# Fitting a nanobody to a bacterial PIN domain

How does a binder hold a surface where greasy side chains lie among charged groups and exposed backbone? This site on a bacterial PIN domain-containing protein spans helices, a loop and neighboring strands, and a nanobody must cover its nonpolar parts without stranding the polar ones. All structures and binding outcomes here are computational estimates, not measurements.

Target sequence: MSNKAIVLDANILIRAVLGTRVRELVMAHVHAVQFFAPDVAYTDARKYLPALLEKRGVASESAIAVLDSLVPLIQIVDAEIYGDAQAAALQRIGARDADDWPVLACAMAIGCPVWTEDADFFGTGVATWTTDRIQFYLN

Starting nanobody: EVQLVESGGGLVQPGRSLTLSCAASGSNFSLQIMGWYRQAPGKQRELVAAIGGIYTYEADSVKGRFTISRDNAKNSIYLQMNSLRPEDTALYYCARVQRLLLITIYWGQGTQVTVSS

Numbering is sequential along each chain, not an antibody scheme. Initially, the binder's CDR2 loop faces the target's helices around M27 and S69, while CDR3 covers target residues H31 to Q34. Each variant mutates the binder and is compared with the baseline, the best design so far.

## 1. L102I/I103T

Problem: Does the L102I/I103T variant weaken or strengthen association with the target?

Solution: It is predicted to weaken it greatly. In CDR3, L102 only grazes target N3 and Q34, whereas I103 lies against target H31, A32, V33 and Q34. The variant has no reliable pose. Smaller, polar threonine may cover that stretch poorly, but the two mutations cannot be separated here.

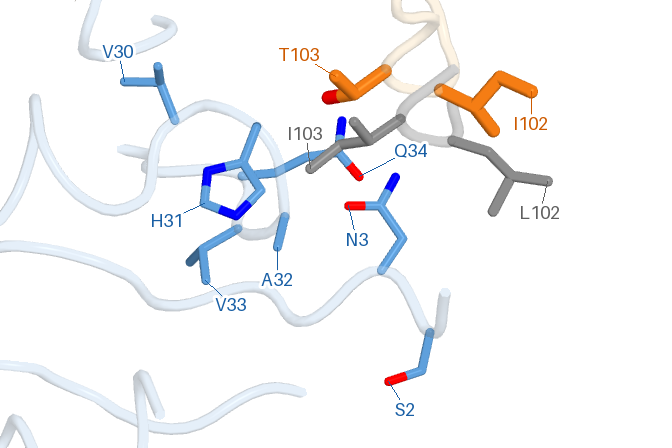
L102I/I103T near target N3 and H31 to Q34, with old side chains gray, new ones orange and target residues blue. The close-ups each come from a single predicted structure, whose polar contacts are dashed; the text counts only contacts that most of the models share.

## 2. L101S/I103H

Problem: Is L101S/I103H likely to strengthen binding?

Solution: No, predicted binding is much weaker. L101 in CDR3 scarcely reaches target Q34, so the more involved I103 is the likelier suspect. Both replacements add polarity, but without a trustworthy pose the cause stays uncertain.

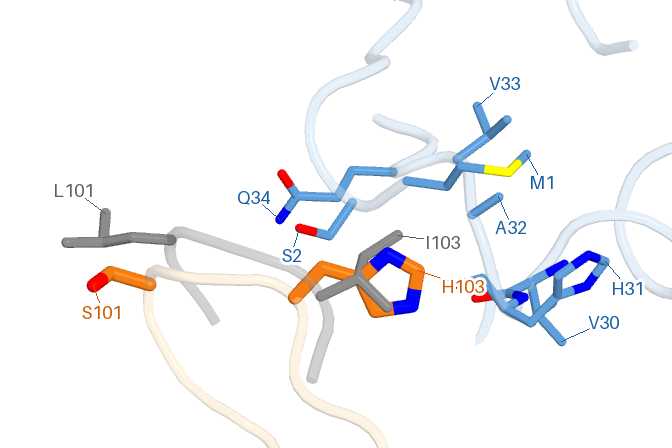
L101S/I103H laid onto the baseline pose, beside target V30 to Q34.

## 3. I51L

Problem: Would I51L tighten or loosen the grip on the target?

Solution: Neither, by prediction, so I51 stays. Both isomers only brush target M27 from CDR2, and moving a methyl branch presumably matters little with so little contact.

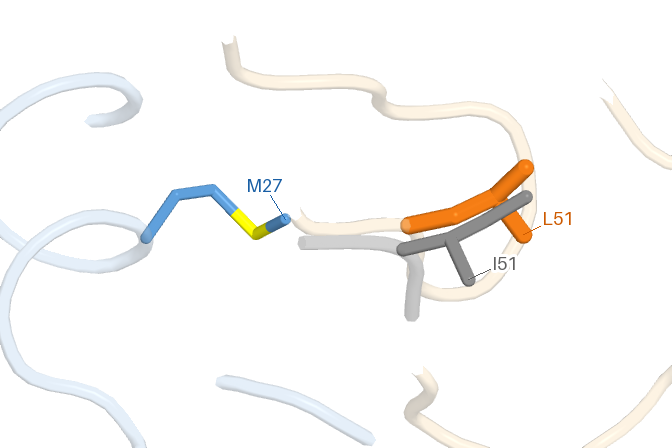
I51L beside target M27.

## 4. Y57F

Problem: Does Y57F weaken or strengthen the association?

Solution: It weakens the modelled association. Y57 in CDR2 rests on target M27 and A28, and the phenylalanine variant cannot be placed confidently. Only the hydroxyl is removed, yet it shows no hydrogen bond to the target, so the contacts leave this loss unexplained.

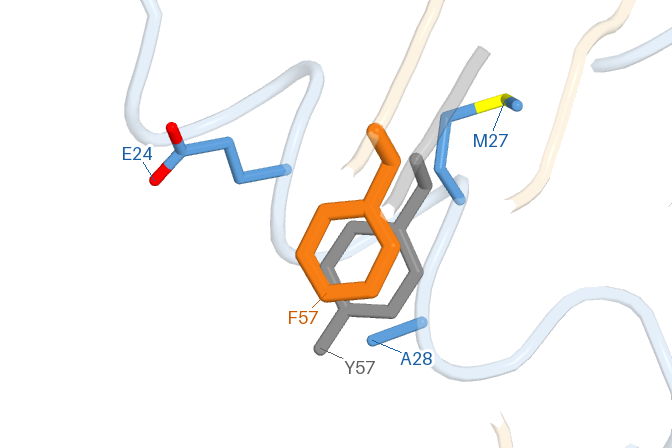
Y57F beside target E24, M27 and A28.

## 5. Y55L/I103L

Problem: Is Y55L/I103L likely to improve binding?

Solution: No, it is expected to weaken it. Y55 in CDR2 contacts target R23, V66, S69, L70 and L73 and hydrogen-bonds to the V66 backbone, while I103 covers target H31 to Q34. With both patches altered and no dependable pose, this variant alone cannot assign blame.

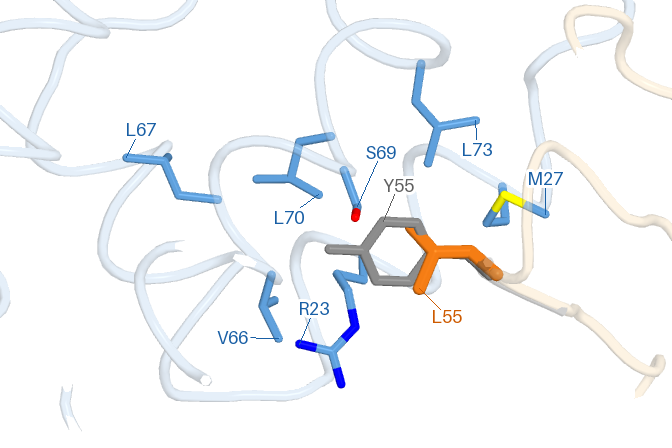
Y55L laid onto the baseline pose, among target R23, V66, S69, L70 and L73.

## 6. A50W/I54Q

Problem: Would A50W/I54Q tighten or loosen the grip?

Solution: It loosens the predicted grip sharply. In CDR2, A50 lies just within reach of target M27, and I54 leans on target S69. No convincing complex emerges. Tryptophan may be too bulky, glutamine too polar, or both.

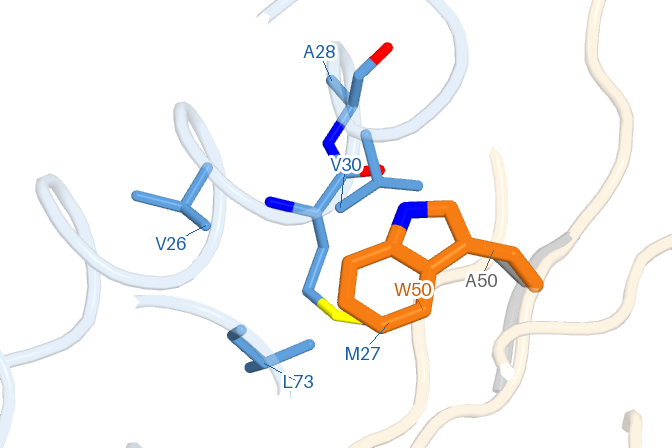
A50W laid onto the baseline pose, near target M27, V30 and L73.

## 7. I54M/L100V

Problem: Does I54M/L100V weaken or strengthen the association?

Solution: It is computed to weaken it. Flexible methionine replaces the branched side chain against target S69. In CDR3, valine might distort the backbone through which L100 hydrogen-bonds to target Q34. The new pose is uncertain, and either mutation could be responsible.

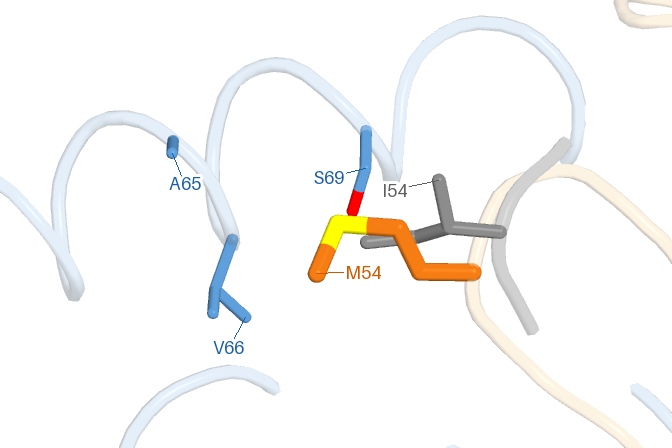
I54M beside target A65, V66 and S69.

## 8. Y55L

Problem: Is Y55L alone likely to strengthen binding?

Solution: Yes, predicted binding improves greatly, and this becomes the baseline. Leucine gives up tyrosine's hydrogen bond and its packing against target V66 and L73, but keeps R23, S69 and L70 and adds M27. Binder I54 also reaches target A65, suggesting that the smaller side chain lets CDR2 settle better against the helices. This result points to I103L as the liability in variant 5.

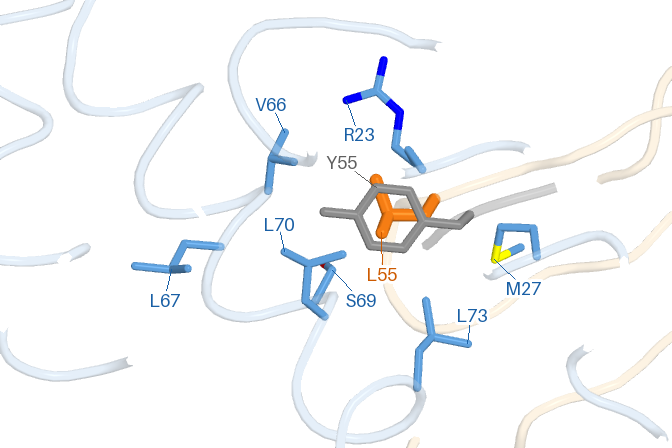
Y55L among target R23, M27, V66, S69, L70 and L73.

## 9. T56Y

Problem: Would T56Y tighten or loosen the grip?

Solution: It tightens the modelled grip and is carried forward. Both residues merely skim target M27 from CDR2, so direct contact does not explain the gain. Framework residue Y37 acquires a hydrogen bond to target H31, which may reflect a small shift in how the binder sits.

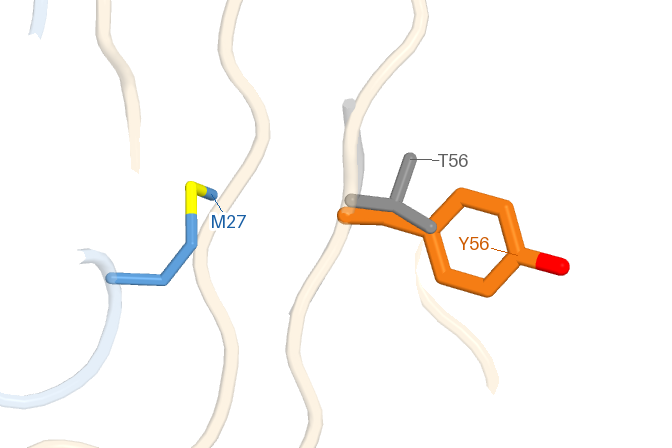
T56Y beside target M27.

## 10. G52W

Problem: Does G52W weaken or strengthen the association?

Solution: It weakens it severely in the prediction. Glycine hardly meets the target, whereas tryptophan presses on target M27 and L73 and hydrogen-bonds to the S69 backbone. Binder R99 also gains packing on target L73. However, I54 loses its backbone hydrogen bond to target S69, and L55 loses target L70. The large ring seems to win contacts by displacing its CDR2 neighbors.

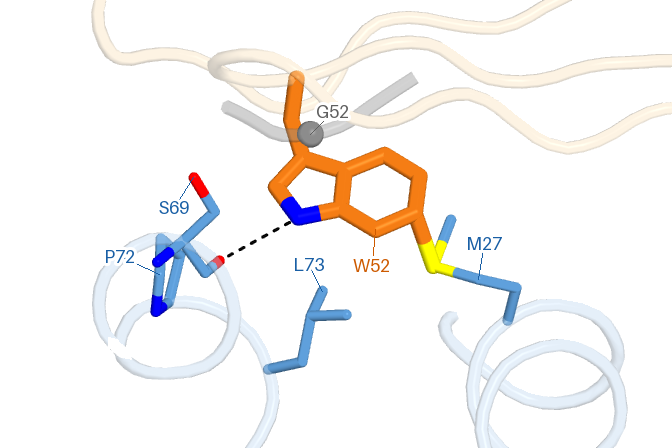
G52W among target M27, S69, P72 and L73.

## 11. I54S

Problem: Is I54S likely to strengthen binding?

Solution: No, expected binding falls steeply. In this baseline, I54 covers target A65 and V66, and its backbone bonds to target S69. The variant has no credible pose, probably because serine is too short and polar for that nonpolar patch.

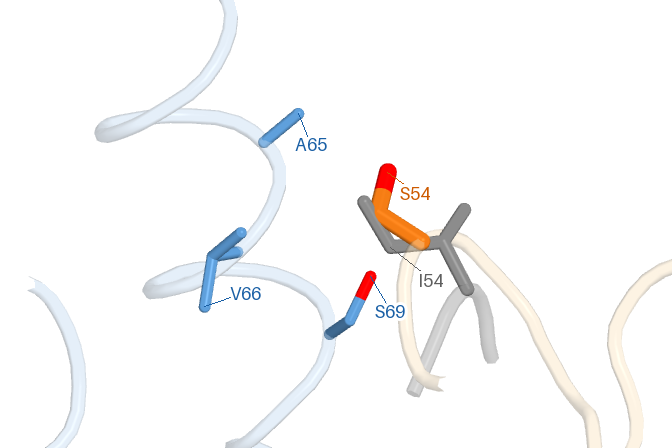
I54S beside target A65, V66 and S69.

## 12. V97I/L102G

Problem: Would V97I/L102G tighten or loosen the grip?

Solution: It is predicted to tighten it, and both CDR3 mutations join the baseline. V97 only grazes target V30 and H31, while isoleucine, one carbon larger, packs against V30. Position 102 stays peripheral as glycine. Binder R99 gains packing on target L73, although L101 loses a backbone hydrogen bond to target Q34. Better filling or a freer loop could explain the gain, as neither mutation is tested alone.

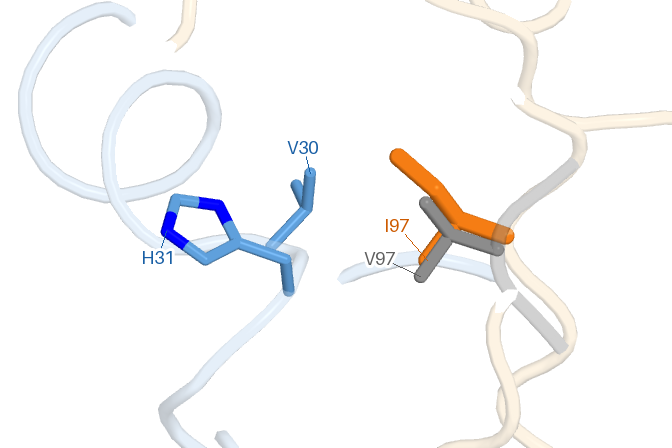
V97I beside target V30 and H31.

## 13. L55Y

Problem: Does L55Y weaken or strengthen association in this baseline?

Solution: It greatly weakens the computed association. Tyrosine regains its hydrogen bond to the target V66 backbone and adds target M27 and L73. But I54 now rests against target S69 without bonding to it and loses A65, while R99 loses its packing on target L73. Again, a ring appears to profit at its neighbors' expense.

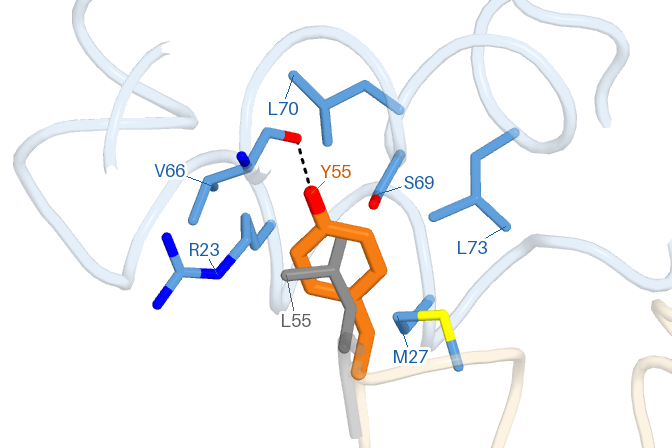
L55Y among target R23, M27, V66, S69, L70 and L73.

## 14. L55F

Problem: Is L55F likely to strengthen binding?

Solution: No, it is predicted to weaken it. Phenylalanine touches the same target residues as tyrosine, and I54 again loses target A65 and the bond to S69. I33 in CDR1 also loses target P72. Since this ring has no hydroxyl, aromatic bulk itself looks unfavorable here.

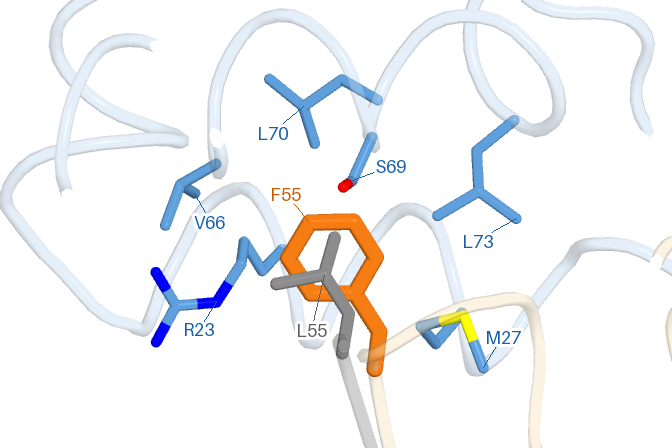
L55F among target R23, M27, V66, S69, L70 and L73.

## 15. Y57H

Problem: Would Y57H tighten or loosen the grip?

Solution: It loosens the modelled grip drastically. Y57 now spans target E24, M27 and A28, and the histidine variant yields no reliable placement. With phenylalanine also losing, the site may need both tyrosine's broad ring and its polar tip.

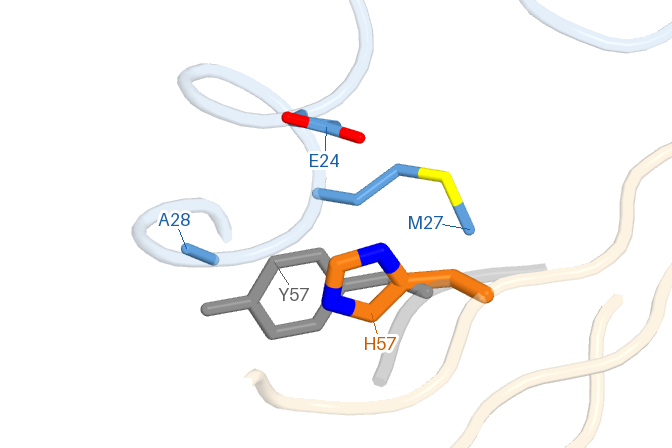
Y57H beside target E24, M27 and A28.

## 16. I105H

Problem: Does I105H weaken or strengthen the association?

Solution: It is expected to weaken it greatly. I105 in CDR3 sits against target H31. With histidine, the binder adopts a different pose, leaving this residue faintly touching target D78 and E80. A nonpolar partner for target H31 may help hold the original arrangement.

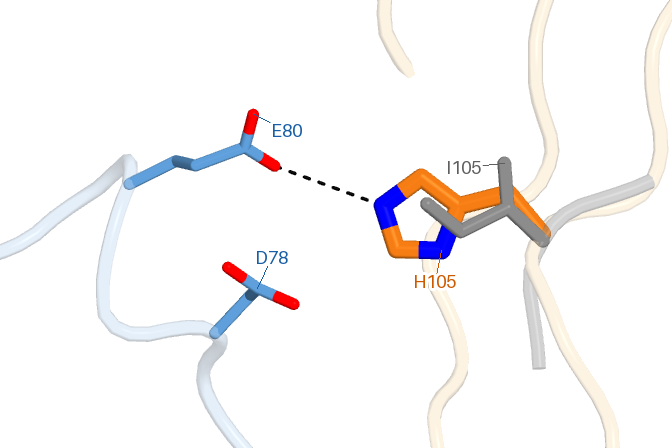
I105H near target D78 and E80, with the old binder laid onto the new pose.

## 17. I103L

Problem: Is I103L alone likely to strengthen binding?

Solution: No, predicted binding is far weaker. Isoleucine contacts target N3, H31, A32, V33 and Q34, but leucine retains only H31 and A32. Binder R99 also loses its packing on target L73. The isomers are similarly hydrophobic, so branching appears to decide the fit.

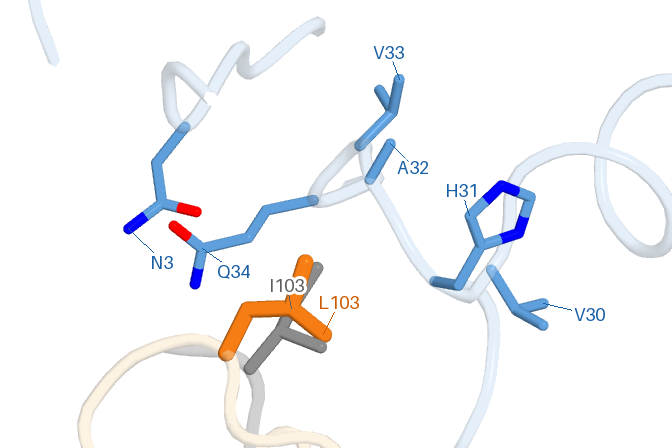
I103L beside target N3 and V30 to Q34.

## What this target wants

The best design is variant 12, which carries Y55L/T56Y/V97I/L102G. Its interface is confidently modelled, and its predicted binding is far better than the start's.

Final nanobody: EVQLVESGGGLVQPGRSLTLSCAASGSNFSLQIMGWYRQAPGKQRELVAAIGGILYYEADSVKGRFTISRDNAKNSIYLQMNSLRPEDTALYYCARIQRLLGITIYWGQGTQVTVSS

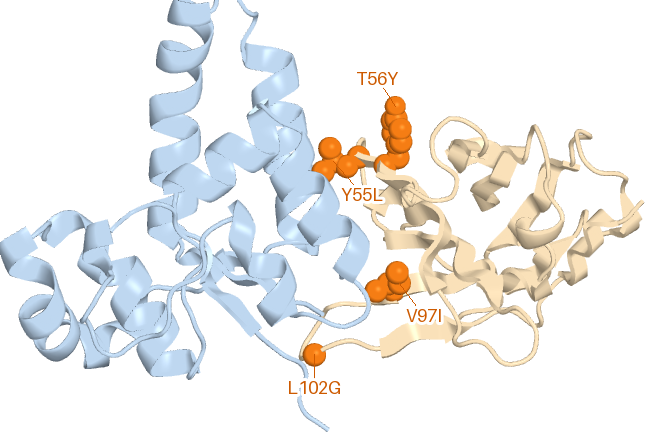
The final complex, with the target pale blue, the binder pale orange and the Y55L/T56Y/V97I/L102G side chains as orange spheres.

Along the helices, the predictions favor branched aliphatic side chains in CDR2: I54 on target A65 and V66, and L55 among target R23, V66, S69 and L70. They prefer tyrosine at 57, across target E24, M27 and A28, and for less clear reasons at 56.

Along the target's loop, they favor isoleucine at binder positions 103 and 105, with I97 against target V30 favored in combination with G102. Other binder contacts are untested by mutation. R99 hydrogen-bonds to the backbone of target V30, V33, P72 and L73, Y37 bonds to target H31, and K63 forms a salt bridge with target E24. I33 covers target P72 and L73, and L47 covers target A28.

The predictions disfavor aromatic rings at binder position 55, tryptophan at 52, and polar replacements for the isoleucines at 54 and 105. At 103, even leucine fits poorly. Above all, they favor side chains that fit without costing their neighbors contacts.